Substitutions in a minibinder against a PX domain-containing protein

The target is a PX domain-containing protein from Cucujiformia, possibly a single domain of it.

Target sequence: MACFWFNQNKTRIEIPSTEEIANVTFYKIQVFVGEFNWTVNHRYSEFYQLHNQLVVDHGVSKDILPSKKVIRNKHLMFIENRRKGLEEYLQKILIFLKTNYAQVVCRFFTF

Starting minibinder: QDNEEFFEENAERILKFLRDNKASPEEIRELLRIFMRFEEELFAAAPGGPSGSSSSSAFNRRLMKRFDKEFRKKMREILRRRRQ

Modelled complex:
């Protein structure tokens, strides 16, 4: 019912790159649904908010989200490692939810 | 039941429009946002939904008309881009 579009098609994601805007790192998420694709951008705090909702409402493991701890003195390496971890996180979420995507996930991939 | 049929018919219409006009990634996202907003409002109003409200057929028809107006407006915007 919710997420009709995502539930009717195979969904996958990649996070190929990041962008810095006003000293905030945004992760560029490429979303593929059936024959269509688009990009949405999210910062780490938005992943954290999504994760908290999924833990409470859908029984997702607390441990699969990359740490919120920031390592300032190795900024580029930290960002690249976090990009990879967030990509794996979202891929695990899609596998866990299969064809029963929560509304919050579908909004995360669209807005 | 009318809601689900309306939803399915509009999803197919949107897919055909996107395909026929080779919609850009951003145009796809724009239309999907409209569709998701309608889905959220319909889910909230459905019998046995989160609120438990008893939505009327008149309410549902007004929601569907509003959705259709927003959808048509966005499609016209996308078609205008093709003519530039």
């Amino acid at each position: 019912m919710a997420c009709f579009w995502f539930n009717q098609n195979k969904t996958r994601i990649e996070i190929p790159s990041t962008e810095e805007i006003a000293n905030v790192t945004f992760y560029k998420i490429q979303v593929f649904v059936g024959e269509f694709n688009w990009t949405v951008n999210h910062r780490y705090s938005e992943f954290y908010q999504l994760h908290n909702q999924l833990v409470v409402d859908h029984g997702v493991s607390k441990d699969i989200l990359p740490s919120k701890k920031v390592i300032r003195n190795k900024h580029l390496m930290f960002i690249e490692n976090r990009r990879k971890g967030l990509e794996e996180y979202l891929q695990k979420i899609l596998i866990f939810l299969k064809t029963n995507y929560a509304q919050v996930v579908c909004r995360f991939f669209t807005f | 039941q009318d809601n689900e049929e309306f939803f399915e018919e509009n999803a197919e219409r949107i897919l055909k429009f996107l395909r026929d006009n080779k919609a850009s990634p951003e145009e796809i996202r724009e239309l999907l946002r409209i569709f998701m907003r309608f889905e959220e409002e319909l889910f909230a109003a459905a019998p046995g939904g989160p609120s438990g409200s008893s939505s009327s057929s008149a309410f549902n028809r007004r929601l569907m008309k509003r959705f259709d107006k927003e959808f048509r407006k966005k499609m016209r915007e996308i078609l205008r881009r093709r003519r530039q």

All structures and effects on binding described here come from a computer model's assessment of the interface, not from experiment.

Round 1 applies L15N/L32F/E39D to the starting design, the first template. In binder helix 1, Leu15 touches target Trp5 and Phe36. In helix 2, Leu32 sits among target Trp5, Phe6, Trp38 and Thr110, while Glu39 hydrogen-bonds to the backbone of target Cys3 and Phe4. The modelled interface deteriorates, and the template stays. Asn15 forms a hydrogen bond to target Trp5, Phe32 leaves target Thr110, and Asp39 bonds to the backbone of target Ala2 instead. The shorter acid may be unable to reach its former partners, though the three effects cannot be separated.

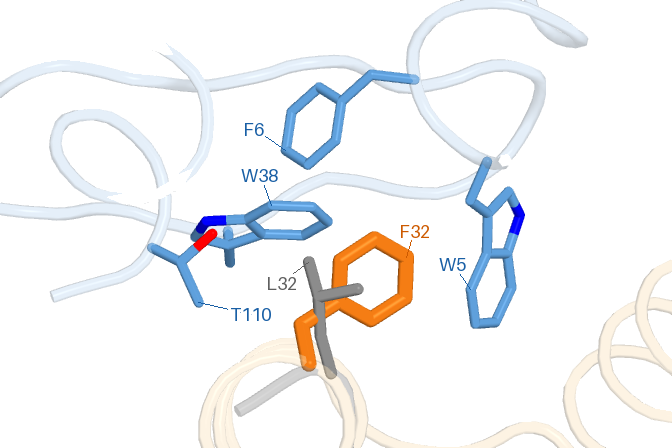
Binder substitution L32F, with the old side chain in gray, the new one in orange, and target Trp5, Phe6, Trp38 and Thr110 in blue. Throughout, dashed lines are the polar contacts of just the one model drawn; the description keeps to bonds found in a majority of the models.

Round 2 tries I14Y/L32I/E39V. Ile14 of helix 1 rests on target Trp5, Leu32 on the target's aromatic cluster, and Glu39 against its N-terminal backbone. The combination is predicted to destabilize the complex and is dropped. Tyr14 finds no lasting partner, Ile32 loses target Phe6, and Val39 touches only target Ala2. Lost packing and lost hydrogen bonds probably both contribute.

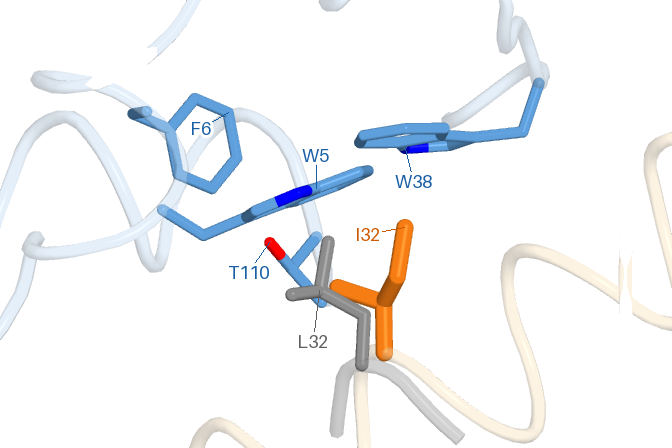
Binder substitution L32I beside target Trp5, Phe6, Trp38 and Thr110.

Round 3 makes M36V in helix 2, where methionine lies against target Cys106, Arg107 and Thr110. Computed binding goes up, and this design becomes the template. Val36 trades target Cys106 for Phe111, and its backbone forms a hydrogen bond with target Gln103. A compact, less flexible side chain may let the two helices settle together more closely.

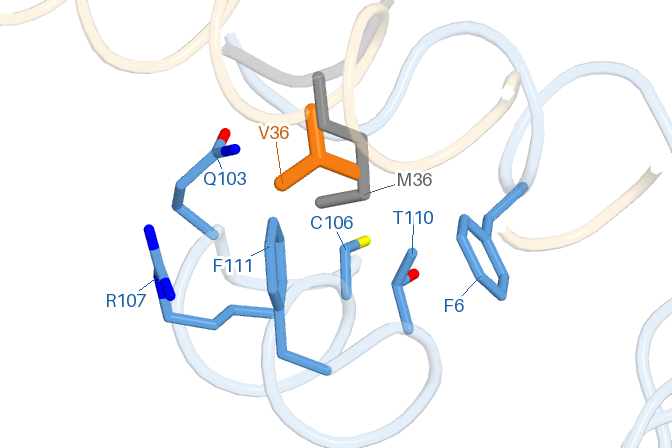
Binder substitution M36V with target Gln103, Cys106, Arg107, Thr110 and Phe111.

Round 4 tests E40L, one helical turn farther along. Glu40 touches target Gln103 and makes a salt bridge with target Arg107. The result is a predicted loss, so glutamate stays. Leucine touches both residues but cannot pair with a positive charge, which suggests that the salt bridge is worth more here than nonpolar contact.

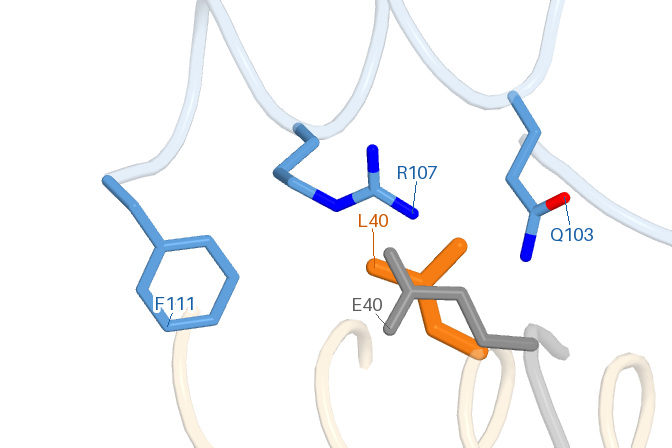
Binder substitution E40L near target Gln103, Arg107 and Phe111.

Round 5 introduces L15Q/P25Q/K33's predecessor change, R33K. Leu15 contacts target Trp5 and Phe36; in helix 2, Pro25 meets target Trp38, and Arg33 lies along target Thr110 and Phe111, bonding to the former's backbone. The modelled interface improves, and all three substitutions enter the template. Gln15 keeps its neighbors and adds a hydrogen bond to target Gln8, Gln25 adds one to target Asn37, and Lys33 keeps the packing without the backbone bond. The glutamines may help by combining packing with polar contacts, but neither is tested alone.

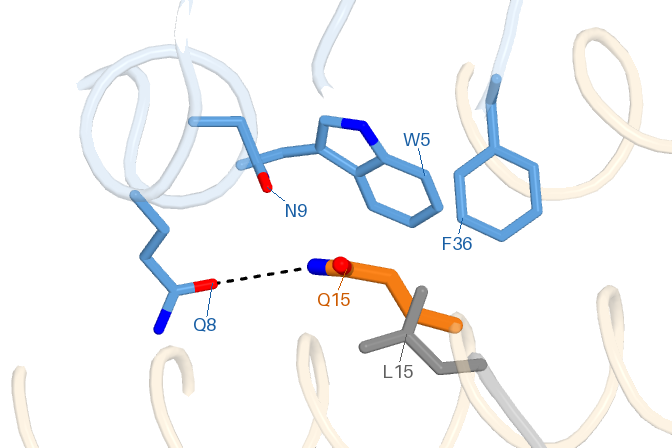
Binder substitution L15Q among target Trp5, Gln8, Asn9 and Phe36.

Round 6 combines R29Q/K33R/F43L, all in helix 2. Arg29 lies across target Trp38 and Val40 and bonds to the backbone of target Thr110. Lys33 touches target Thr110 and Phe111, and Phe43 touches target Ala2. Computed binding is essentially unchanged, and the template stays. Gln29 gives up target Val40 and bonds to the backbone of target Thr39, Arg33 takes over the Thr110 bond, and Leu43 adds target Gln103. These exchanges may roughly cancel.

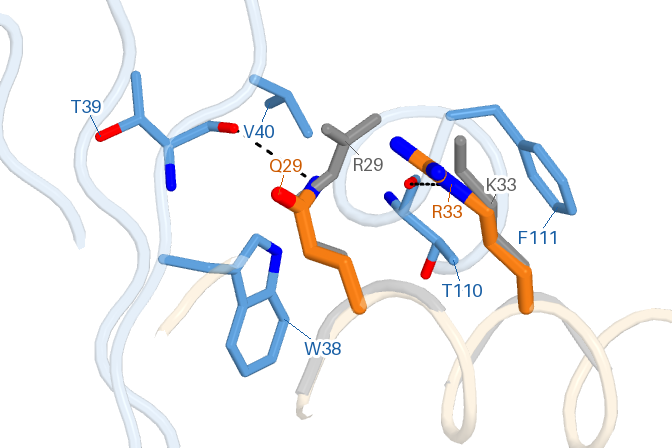
Binder substitutions R29Q/K33R with target Trp38, Thr39, Val40, Thr110 and Phe111.

Round 7 examines F35Q/K69R. Phe35 of helix 2 leans on target Phe4 and Trp5, whereas Lys69 of helix 3 has no stable target contact. The modelled interface holds level, and neither substitution is kept. Gln35 only grazes target Phe4, and Arg69 remains unengaged. The ring at position 35 thus appears dispensable despite its aromatic neighbors.

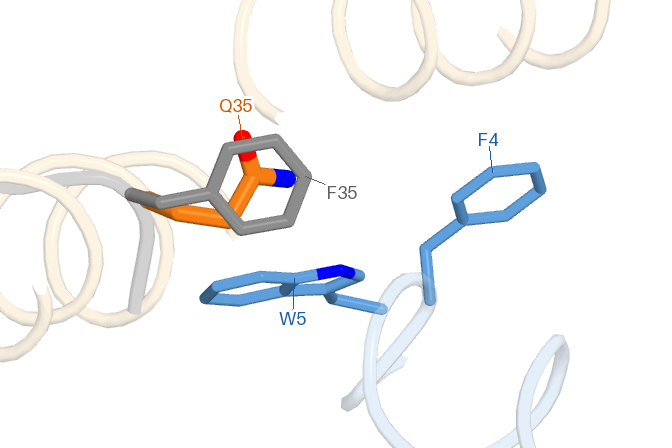
Binder substitution F35Q beside target Phe4 and Trp5.

Round 8 tries E4P/R29Q. Glu4, early in helix 1, touches target Phe4, and Arg29 spans target Trp38, Val40 and Thr110. Neither gain nor loss is predicted, so the template stands. Pro4 retains the contact, while Gln29 loses target Val40 but bonds to the backbone of target Thr39 and Thr110, which may compensate.

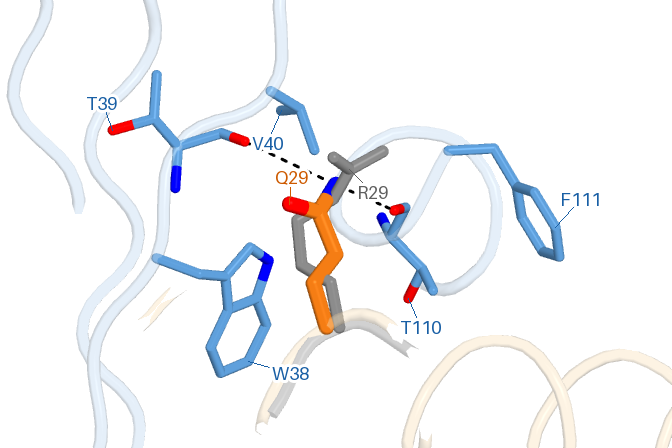
Binder substitution R29Q with target Trp38, Thr39, Val40 and Thr110.

Round 9 pairs L32F/F35Q. Leu32 sits among target Trp5, Phe6, Trp38 and Thr110, with Phe35 a turn away on target Phe4 and Trp5. The pair is predicted to stabilize the complex and is carried forward. Phe32 keeps the aromatic partners and exchanges target Thr110 for Val33, Gln35 rests on target Trp5, and binder Glu39 gains a hydrogen bond to target Gln103. Since F35Q brings no gain in round 7, the larger ring at 32 plausibly fills the pocket better. It may need the slimmer neighbor, however, since L32F is part of a predicted loss in round 1.

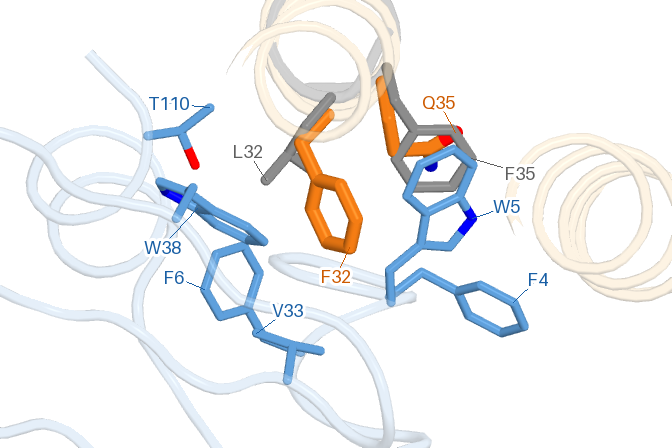
Binder substitutions L32F/F35Q among target Phe4, Trp5, Phe6, Val33 and Trp38.

Round 10 applies L18F/F32L/E40Q. Leu18 of helix 1 touches target Phe36, Phe32 occupies the aromatic pocket, and Glu40 pairs with target Arg107. Computed binding goes down sharply, and the set is discarded. Phe18 adds target Trp5, but Leu32 loses target Phe6 and Val33, and Gln40 replaces the salt bridge with a hydrogen bond. Weakening the pocket and the charge pair together could account for so large a drop.

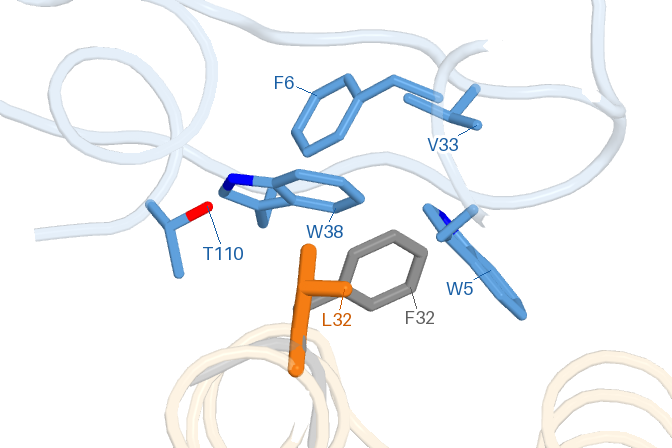
Binder substitution F32L with target Trp5, Phe6, Val33 and Trp38.

Round 11 makes A11Q in helix 1, where alanine touches target Trp5. The modelled interface is about as good as before, and alanine stays. Gln11 reaches target Phe4 as well, so there seems to be room for a longer side chain but little reward for it.

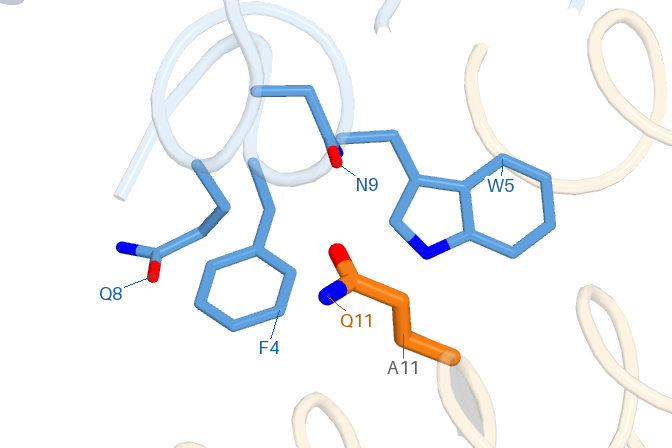
Binder substitution A11Q near target Phe4, Trp5, Gln8 and Asn9.

Round 12 tests R29Q/F71V. Arg29 contacts target Trp38, Val40 and Thr110, while Phe71 reaches from helix 3 to target Trp5. A predicted loss follows, leaving the template in place. Gln29 again bonds to the target backbone, Val71 makes no steady contact, and binder Phe32 loses target Phe6. Because R29Q is tolerated in earlier combinations, the missing ring at 71 is the likelier cause.

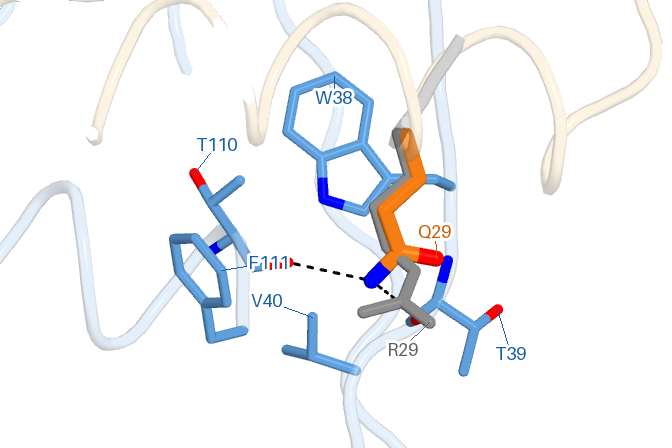
Binder substitution R29Q beside target Trp38, Thr39, Val40 and Thr110.

Round 13 takes R29Q alone, changing the same arginine on target Trp38, Val40 and Thr110. Computed binding scarcely moves, and arginine is retained. Gln29 preserves the packing on target Trp38 and the bond to the Thr110 backbone, so the charge and the Val40 contact appear unnecessary. This also points to F71V as the source of the loss in round 12.

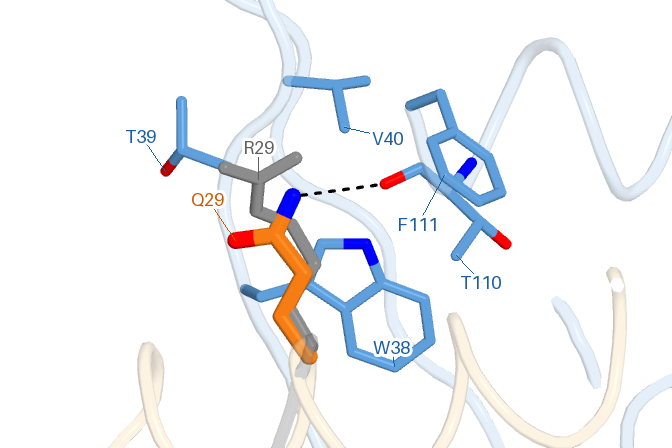
Binder substitution R29Q near target Trp38, Val40, Thr110 and Phe111.

Round 14 introduces Q25S/E39L/F71W. Gln25 bonds to target Asn37 and touches target Trp38. Glu39 bonds to target Gln103 and the backbone of Cys3 and Phe4, and Phe71 meets target Trp5. The modelled interface deteriorates, and nothing is kept. Ser25 retains only target Trp38, Leu39 merely touches target Cys3, and Trp71 has no stable partner. The missing hydrogen bonds are a likely cost, and the bulkier ring may also fit poorly.

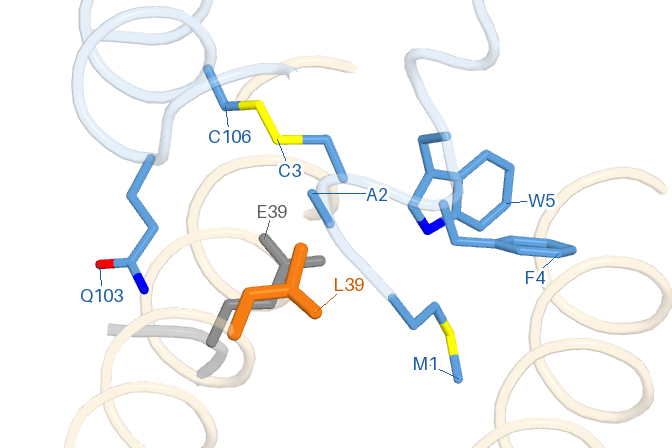
Binder substitution E39L with target Ala2, Cys3, Phe4 and Gln103.

Round 15 tries E4D/K33Q. Glu4 now touches target Met1, and Lys33 lies along target Thr110 and Phe111. The predicted stability of the complex is about the same, so the template remains. Asp4 only brushes target Met1, while Gln33 keeps both partners and bonds to the backbone of target Thr110. Position 33 apparently needs no positive charge.

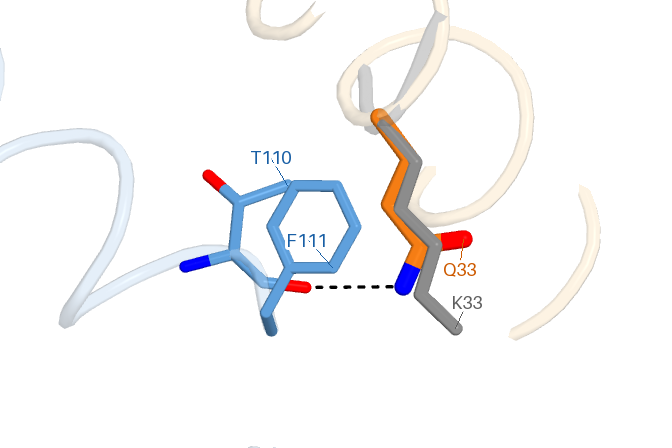
Binder substitution K33Q beside target Thr110 and Phe111.

Round 16 examines L18F alone, at the leucine that touches target Phe36. Computed binding goes down, and leucine stays. Phe18 adds contact with target Glu35, but binder Ile14 shifts from target Trp5 to Phe36, and binder Gln25 loses its bond to target Asn37. The larger ring probably displaces its neighbors, and it may share responsibility for the drop in round 10.

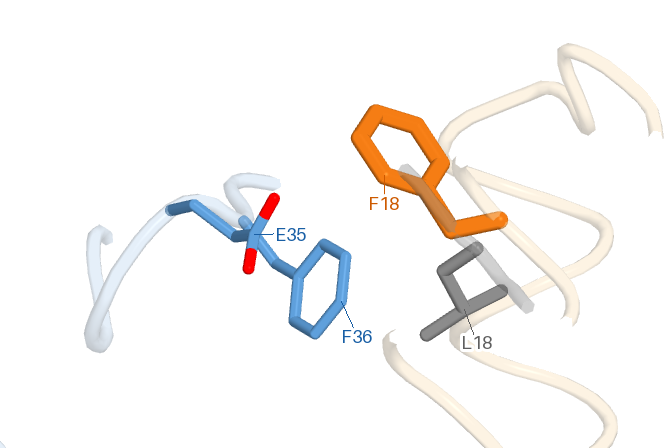
Binder substitution L18F near target Glu35 and Phe36.

Round 17 makes R29F, replacing the arginine that covers target Trp38 and Val40 and bonds to the Thr110 backbone. The predicted loss is large, and the substitution is rejected. The model cannot place this binder reliably, so no contacts are available to explain the result. One possibility is that the site needs a flexible hydrogen-bond donor, which both arginine and glutamine provide.

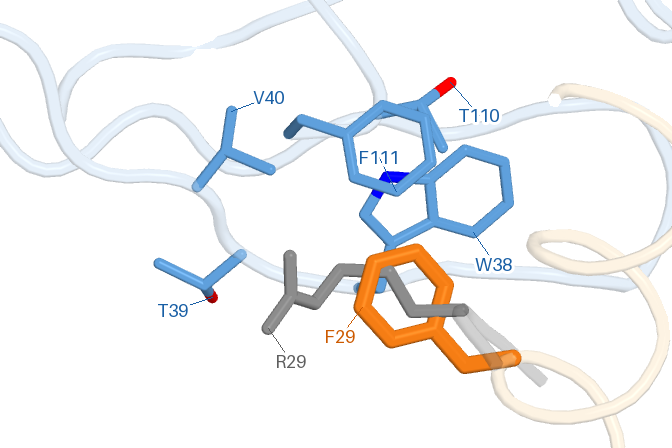
Binder substitution R29F with target Trp38, Thr39, Val40 and Thr110.

Round 18 combines E8V/E39L. Glu8 of helix 1 only skims target Phe4, whereas Glu39 bonds to the target's N-terminal backbone and Gln103. The pair is predicted to destabilize the complex and is set aside. Val8 has no lasting contact, and Leu39 touches target Cys3 without forming hydrogen bonds. Position 39 is the likelier cause: every variant that replaces Glu39 fares worse, although each also carries other substitutions.

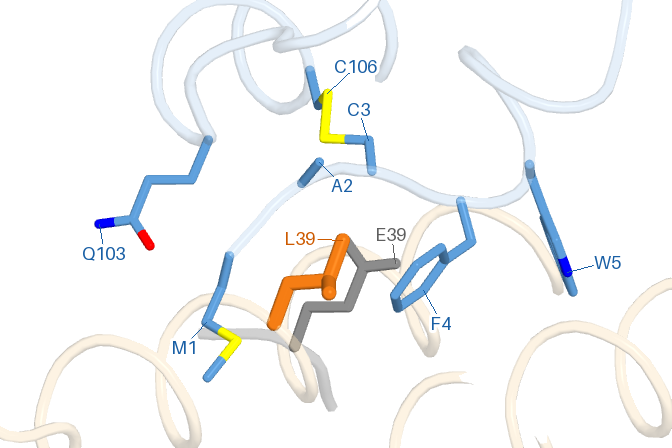
Binder substitution E39L beside target Cys3, Phe4, Gln103 and Cys106.

The best design is the template from round 9, carrying L15Q/P25Q/L32F/R33K/F35Q/M36V. Its interface is modelled with confidence and is predicted to be far better than that of the starting design.

Final minibinder: QDNEEFFEENAERIQKFLRDNKASQEEIRELFKIQVRFEEELFAAAPGGPSGSSSSSAFNRRLMKRFDKEFRKKMREILRRRRQ

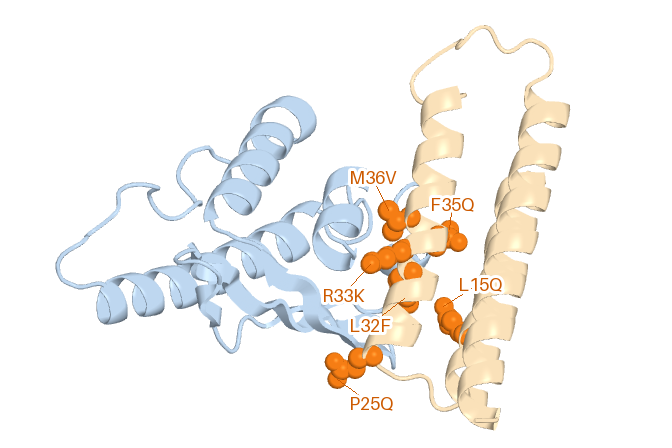
The whole final complex, with the target in pale blue, the binder in pale orange, and side chains that differ from the start as orange spheres.

The predictions favor a binder that covers the target's aromatic patch of Trp5, Phe6, Phe36 and Trp38 with nonpolar side chains of suitable size. Binder Phe32, accompanied by Gln35, lies at the center, with Ile14, Leu18, Ile28 and Phe71 around it. Against the target's C-terminal helix, compact Val36 is preferred to methionine.

Around that core, the predictions favor polar side chains long enough to reach specific partners: Glu39 for the target's N-terminal backbone and Gln103, Glu40 for target Arg107, and probably Gln25 for target Asn37. Binder position 29 accepts arginine or glutamine, and positions 4, 11 and 33 appear tolerant of the replacements tried. The changes to avoid, by these predictions, are phenylalanine at 18 or 29, a small side chain at 71, removal of the charge at 40, and probably any shorter or nonpolar replacement for Glu39.